Side-chain swaps in a minibinder for dual specificity protein phosphatase 1

Our starting design was a helical minibinder of 82 residues, modelled against dual specificity protein phosphatase 1 from rosids. Its second and third helices lay along a long helix of the target, and the third also reached the loops nearby. Every structure and change in binding described here was computed, not measured.

The target sequence: MSSRDRGSPSSSSSSSPSLPGLAQYNEKVKNQIQALVRVIKLARTCREDNVPSQIEEGLYLGSFAAANNKNALIAYNVTHILTVASSLRPAHPDDFVYKVVRVVDKEDTNLGIYFDECVDFIDKAKRQGGSVLVHCFVGKSRSVTIVVAYLMKKQGMTLAQALQHVKSRRPIASPNAGFIRQLQDLEKSIQGKQEERIAQCQA

The starting binder: GKVEKVIKKIKKEMKKLKKKIKEGKDVEKNMFDYSLYKNLLKVVEKYAKIDPDFVIIIIYLLYELYGEKFKHIKKIVDVLDQ

A model of the two together, with the target as the first chain:
């Protein structure tokens, strides 16, 4: 007597023979959990990193959490906030003057097209007697790149000097490789303009 | 507030995906997306009362780092932006 007639199609429950194999499904779920664990760890670091790093008088660099720390911003006389992030919105729009640059932290993102307007925003705020927070989500790459560009254009630093200075004040500073290349292009442009100015004066 | 709206949205999306899976629609994709929401919901509910701002950071970071891979996260981020 065979019990194989119990193989009826009534197995319409959660069984899924047409899905990715169980091993593939478990691997995809494992990857999701690993992503969430990584995000939670970074979020905890970001949540705790809520005090702006002072780069120079009137210029601060930080994370999303620093941008939300109204008490610290007031204590530092921050009047202007430069947000360099794809999805963040001003947290205190009635209290600070915002500029938002919506970019992702990827090597192929063209951040360099925003250098002049960001540098002008920082320079204008400081001339008015205020201070600026420049931030992205983590305060590691996008915002650092803008601050380095400011130091190069307005303080006469080389790329190496500006990046070293920022790292001394905020050790996690580490622009992505594409942003480093864009800063190298800026350095060449600054050097070229200085050489042209010298040549014109000698003529 | 906003975290309570996020929990409601995640649960609503999970119901939609569960129905599609039972109907045999895009079963592989919908099971993968359901798993993401299920795990995210566990994390969100764990921290919702302890530190709701931490939940908000988790959701934004998840989107920032994994938004192309986990496209359904945009629906949750949109709730935060309302």
């Amino acid at each position: 007597m065979s019990s194989r007639d119990r193989g009826s199609p009534s197995s319409s429950s959660s069984s899924s023979p047409s899905l990715p194999g169980l091993a593939q499904y478990n691997e995809k779920v494992k990857n999701q959990i690993q992503a969430l664990v990584r995000v939670i760890k970074l979020a905890r670091t970001c949540r705790e990193d809520n005090v702006p790093s002072q780069i120079e008088e009137g210029l601060y660099l930080g994370s999303f959490a620093a941008a939300n720390n109204k008490n610290a911003l007031i204590a530092y006389n921050v009047t202007h906030i430069l947000t360099v992030a794809s999805s963040l919105r001003p947290a205190h729009p009635d209290d600070f003057v915002y500029k938002v640059v919506r970019v992702v932290d990827k090597e192929d993102t063209n951040l360099g097209i925003y250098f002049d307007e960001c540098v002008d925003f920082i320079d204008k705020a400081k001339r008015q007697g205020g201070s600026v927070l420049v931030h992205c989500f983590v305060g590691k790459s996008r915002s650092v790149t803008i601050v380095v560009a400011y130091l190069m254009k307005k303080q006469g630093m080389t790329l190496a000097q500006a990046l070293q200075h920022v790292k001394s004040r905020r050790p996690i500073a580490s622009p992505n490789a594409g942003f480093i290349r864009q800063l190298q292009d800026l350095e060449k442009s600054i050097q070229g303009k200085q050489e042209e100015r010298i040549a014109q004066c000698q003529a | 507030g906003k975290v309570e709206k996020v929990i409601k949205k995640i649960k609503k999306e999970m119901k939609k995906l569960k129905k599609k899976i039972k109907e045999g629609k895009d079963v592989e994709k919908n099971m993968f997306d359901y798993s993401l929401y299920k795990n995210l919901l566990k994390v969100v509910e764990k921290y919702a009362k302890i530190d709701p701002d931490f939940v908000i950071i988790i959701i934004y970071l998840l989107y920032e780092l994994y938004g192309e891979k986990f496209k359904h996260i945009k629906k949750i981020v949109d709730v935060l932006d309302q």

Binder helix 2 gathered F32, S35 and L36 around the target's Q32. Helix 3 set F54, I57 and L61 against the target's A43 and its surroundings, while the binder's D51 and D53 formed salt bridges with the target's R47. Each candidate was made from the best design so far, which I'll call the parent sequence, and compared with it.

With the first swap, S35→Y, the binder was expected to bind about as tightly as before. This serine in helix 2 had made a hydrogen bond to the target's Q32, whereas tyrosine only grazed Q32 and the target's Y25. The hydrogen bond from binder Y47 to target R44 also disappeared. The parent sequence stayed as it was.

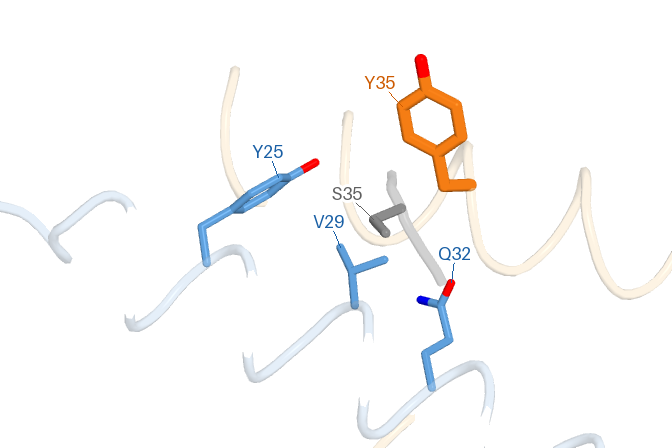
S35→Y beside target Y25, V29 and Q32, with the old side chain in gray, the new one in orange and target residues in blue. Only one of the repeated predictions is pictured each time, with dashes for its possible hydrogen bonds; some don't hold up in repeat predictions, and the text doesn't count them.

For the E68→N candidate, predicted binding was on par with the parent's. Glutamate, at the end of helix 3, had formed a salt bridge with the target's K106. The shorter, neutral asparagine found no lasting partner, although binder Y60 gained contact with target S87.

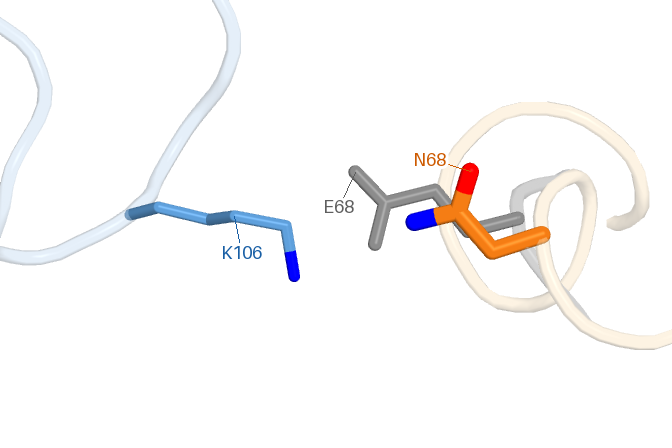
E68→N, shown with the target's K106.

With E68→Q, the modelled binder gripped the target about the same. Glutamine kept the length of glutamate without its charge and merely brushed the target's K106. Taken together, the two swaps suggested that this salt bridge contributed little, and neither was kept.

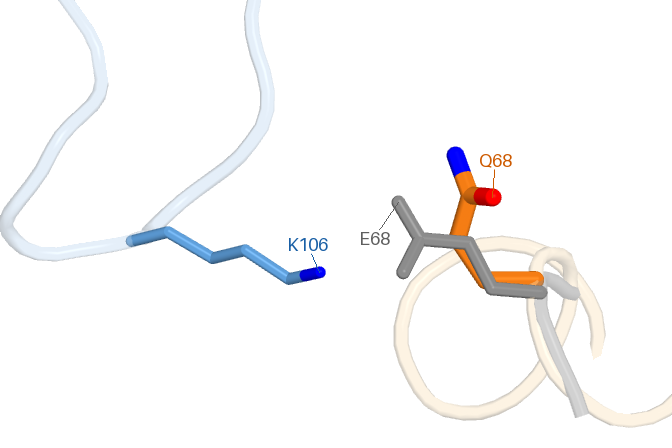
E68→Q, shown with the target's K106.

After Y66→A, computed affinity held roughly steady. The tyrosine in helix 3 had rested against the target's A35 and V39 and hydrogen-bonded to its R38. Alanine maintained none of this, and the salt bridge from binder E68 to target K106 went too. The contacts did not explain why so much could be spared. The parent retained its tyrosine.

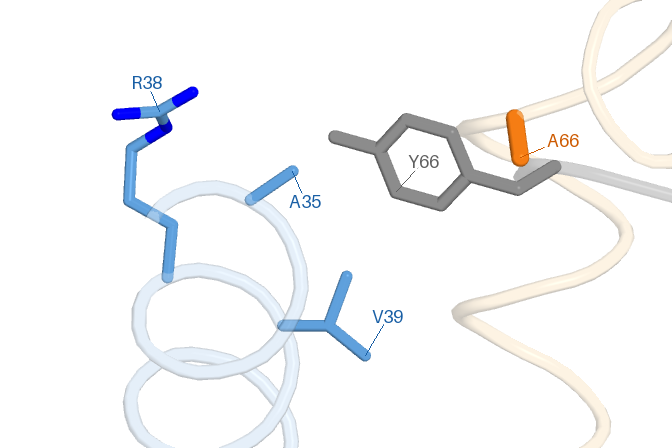
Y66→A, with target A35, R38 and V39.

With N39→T, the binder appeared in the model to bind about as tightly. Asparagine in helix 2 had only skimmed the target's I33 and L36. Threonine, whose methyl group suits a nonpolar neighbour, settled against that leucine, but binder Y47 lost its hydrogen bond to target R44. Perhaps the changes offset each other, or perhaps both were small. The swap was left behind.

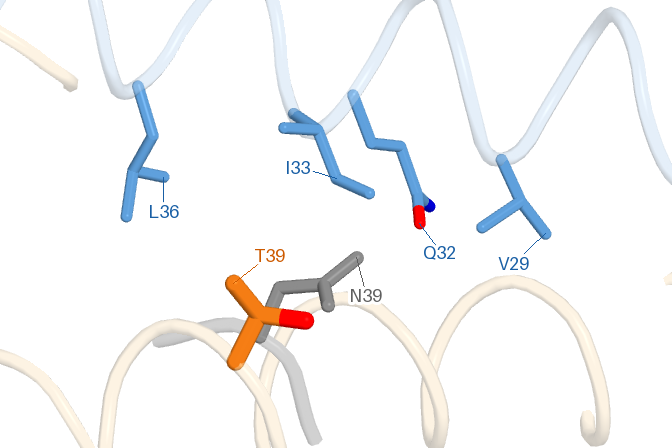
N39→T, with target V29, Q32, I33 and L36.

In the candidate combining V27→W and F70→V, the predicted bond with the target was about as strong as in the parent. Binder V27 in helix 2 had been in faint contact with target L19, and the larger tryptophan made no steady contact at all. In the loop after helix 3, valine gave up the phenylalanine's contacts with target Q32 and A35. Elsewhere, helix 2 gained contacts with target Y25 and V29, while binder Y66 let go of target R38 and V39. Neither swap was carried forward.

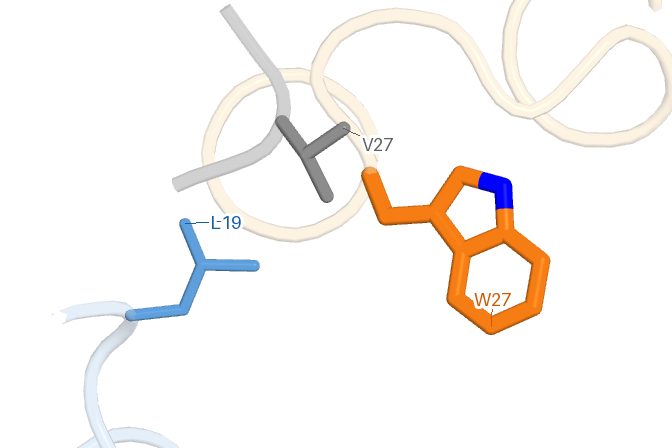
V27→W, shown with the target's L19.

With F70→V alone, the binder was again expected to bind about as tightly. The smaller side chain lost touch with target Q32 and A35, and the binder's E68 salt bridge dropped out, while binder F32 met target V29 and binder L61 met target V39. So the phenylalanine seemed dispensable, and V27→W had apparently made little difference to the previous candidate. The parent was unchanged.

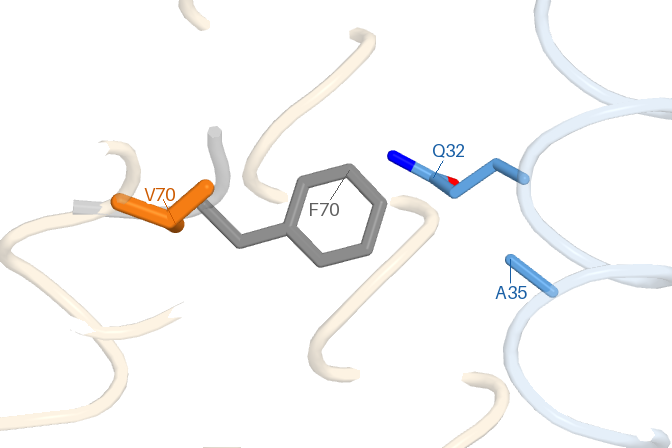
F70→V, with target Q32 and A35.

For the candidate carrying I57→K and E64→L, predicted binding was far weaker than the parent's. In helix 3, I57 had nestled among the target's A43, C46, R47, F64 and F137, and binder E64 had formed a salt bridge with target R142. The candidate could not be placed reliably on the target, so there were no new contacts to read. A plausible inference is that lysine put a positive charge into a largely nonpolar pocket beside an arginine, while leucine removed a favourable charge pair. Either or both could have been responsible, and both were discarded.

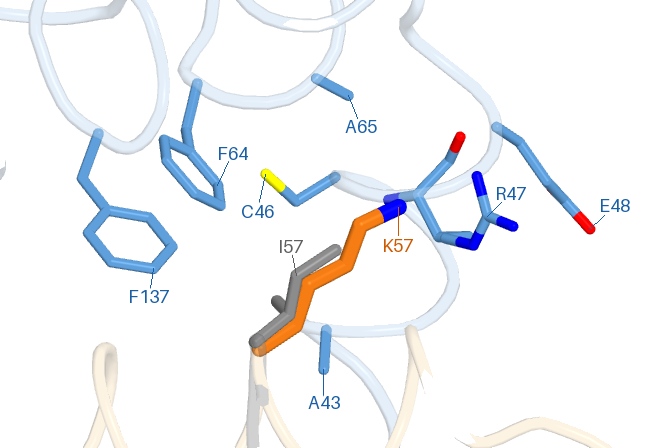
I57→K, laid onto the earlier design's pose, among target residues including A43, C46, R47, F64 and F137.

With L61→Y and L65→Q, both in helix 3, the binder's modelled grip was about the same. Tyrosine preserved the contacts of binder L61 with target L42 and F137 and exchanged target A43 for V39. Binder L65 had only lightly touched target R38, V39 and L42, and glutamine made no lasting contact. Position 61 seemed to have room for a ring, at least in this pairing, but the parent kept both leucines.

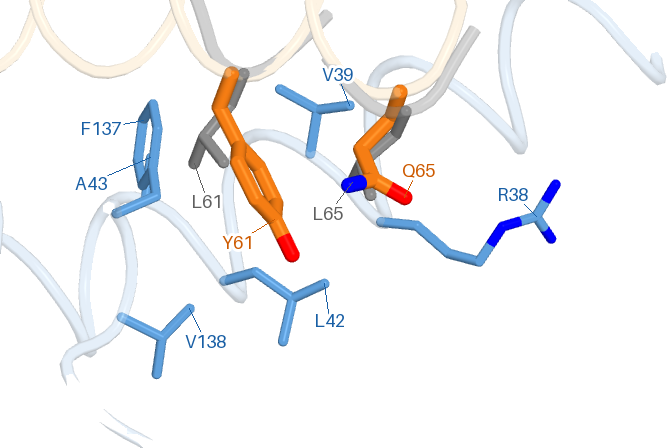
L61→Y and L65→Q, with target R38, V39, L42, A43, F137 and V138.

Following S35→H, predicted affinity held. Serine's hydrogen bond to target Q32 gave way to one from histidine to target Y25, and binder F32 gained contact with target V29. Since tyrosine had fared similarly without either hydrogen bond, this looked like a tolerant position. Serine stayed.

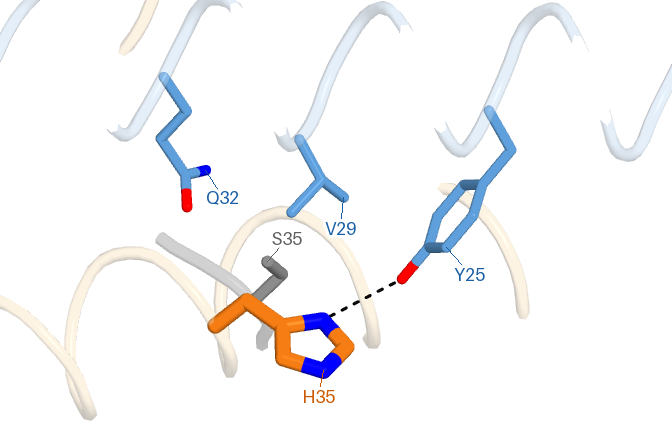
S35→H, with target Y25, V29 and Q32.

With L36→S and V43→I in helix 2, the computed binder appeared to bind about as tightly as its parent. The leucine had leaned on target Q32 and shared a backbone hydrogen bond with it, whereas serine scarcely reached it. Isoleucine kept valine's contact with target I40 and extended to the target's own L36. A loss may have balanced a gain, though the swaps were not tried separately. Neither was adopted.

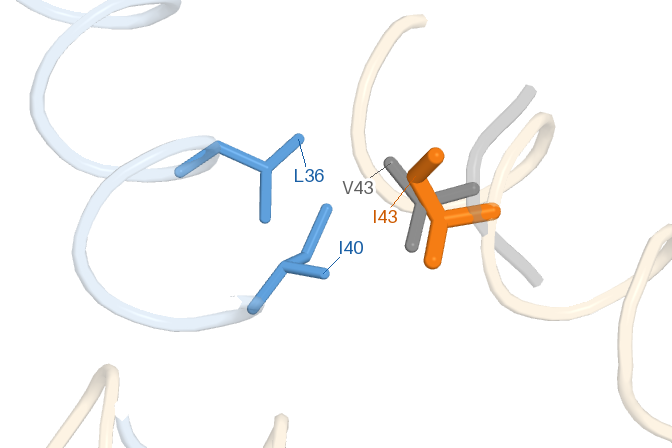
V43→I, with target L36 and I40.

In the candidate combining D53→F and F70→W, the predicted bond with the target was far stronger than in the parent. Near the start of helix 3, aspartate had formed a salt bridge with target R47. Phenylalanine instead lay against that arginine and also reached the target's F64, A65 and N68. Tryptophan in the loop met target Q32 and A35, as its predecessor had. Binder M31 also gained a backbone hydrogen bond to target Y25, and binder L61 a contact with target V39. The ring at position 53 may have helped by covering a partly nonpolar patch, but no candidate separated the two swaps, so the credit belonged to the pair. This became the parent sequence.

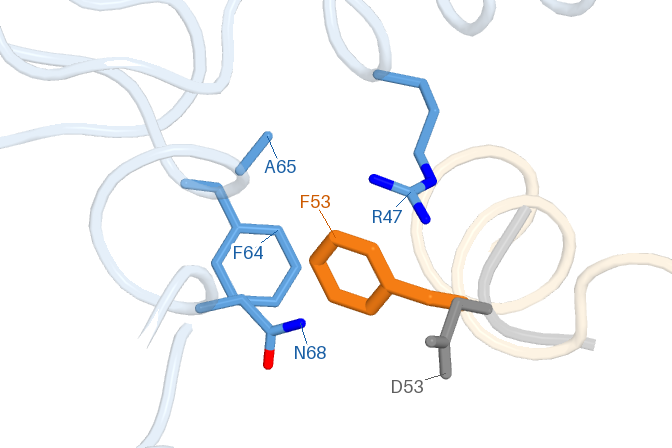
D53→F, with target R47, F64, A65 and N68.

With F32→S, the binder was expected to bind about as tightly as this new parent. Serine in helix 2 gave up the ring's packing against target K28 and Q32, but kept the backbone hydrogen bond to that glutamine and added another hydrogen bond to it. Target L36 exchanged binder V43 for binder L62 as a partner, and binder M31 lost its bond to target Y25. Polar contact may have made up for lost packing. The swap was not retained.

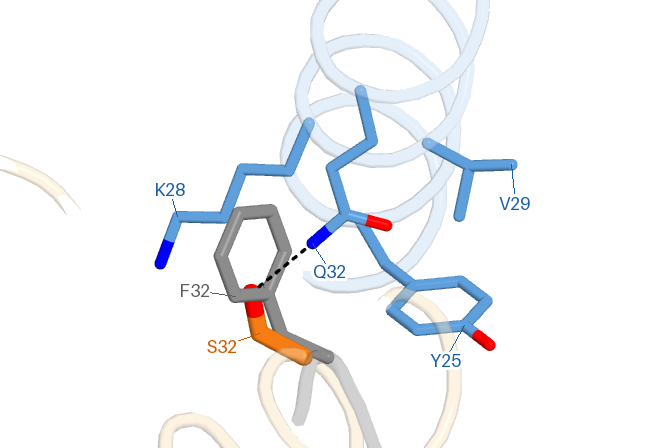
F32→S, with target Y25, K28, V29 and Q32.

For the Y60→R candidate, predicted binding was stronger than the parent's. Tyrosine in helix 3 had contacted the target's F64, L88 and F137, and arginine kept only the phenylalanines. Binder I57 gained contact with target C46, while binder M31 lost its hydrogen bond to target Y25 and binder V43 its contact with target L36. Arginine's flat, positively charged end can interact favourably with aromatic rings, which might account for the gain, though the contacts alone did not establish that. This candidate became the parent sequence.

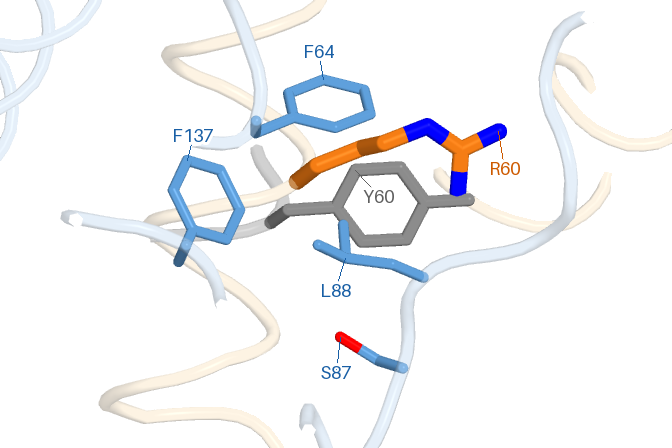
Y60→R, with target F64, S87, L88 and F137.

With F32→Y, the binder was predicted to grip the target about the same. Tyrosine kept the contact with target K28 and the backbone hydrogen bond to target Q32, and rested on that glutamine in place of target V29. Like serine before it, it suggested that position 32 had no strong preference among the side chains tried. Phenylalanine remained.

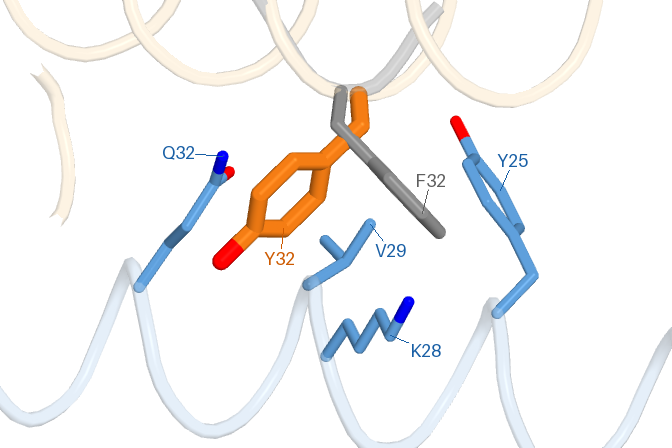
F32→Y, with target Y25, K28, V29 and Q32.

The best design overall therefore carried D53→F, Y60→R and F70→W. It was predicted to bind far better than the starting design, and its interface was modelled with confidence.

Its sequence: GKVEKVIKKIKKEMKKLKKKIKEGKDVEKNMFDYSLYKNLLKVVEKYAKIDPFFVIIIIRLLYELYGEKWKHIKKIVDVLDQ

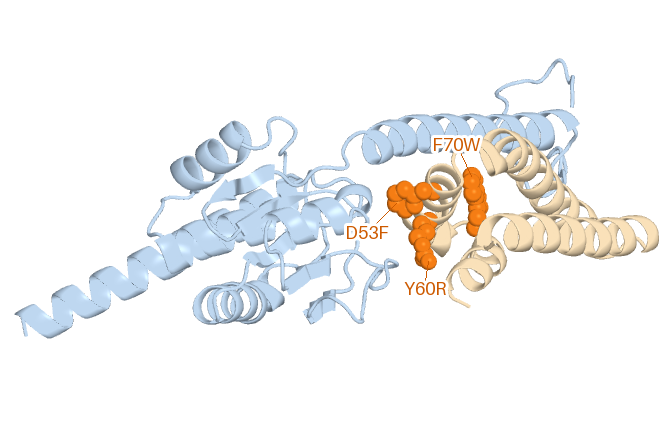
The whole final complex, with the target in pale blue, the binder in pale orange and the side chains that differ from the start as orange spheres.

So what did this target want from a binder? The predictions favoured a largely nonpolar face on binder helix 3, with F53, F54, I57 and L61 covering the surface around target A43, R47, F64 and F137. They favoured phenylalanine at binder position 53 together with tryptophan at 70, and arginine over tyrosine at 60, beside the target's aromatic rings. Around that core, the best design paired the acidic D51, E64 and D81 with the target's R47, R142 and R89, respectively, though none of those pairs was tested alone.

Binder positions 32, 35, 39, 66 and 68 accepted the alternatives tried with little predicted effect, even when a hydrogen bond or salt bridge was lost. What the predictions argued against was putting a charge at position 57 while removing the acid at 64. They favoured keeping the first hydrophobic and the second acidic.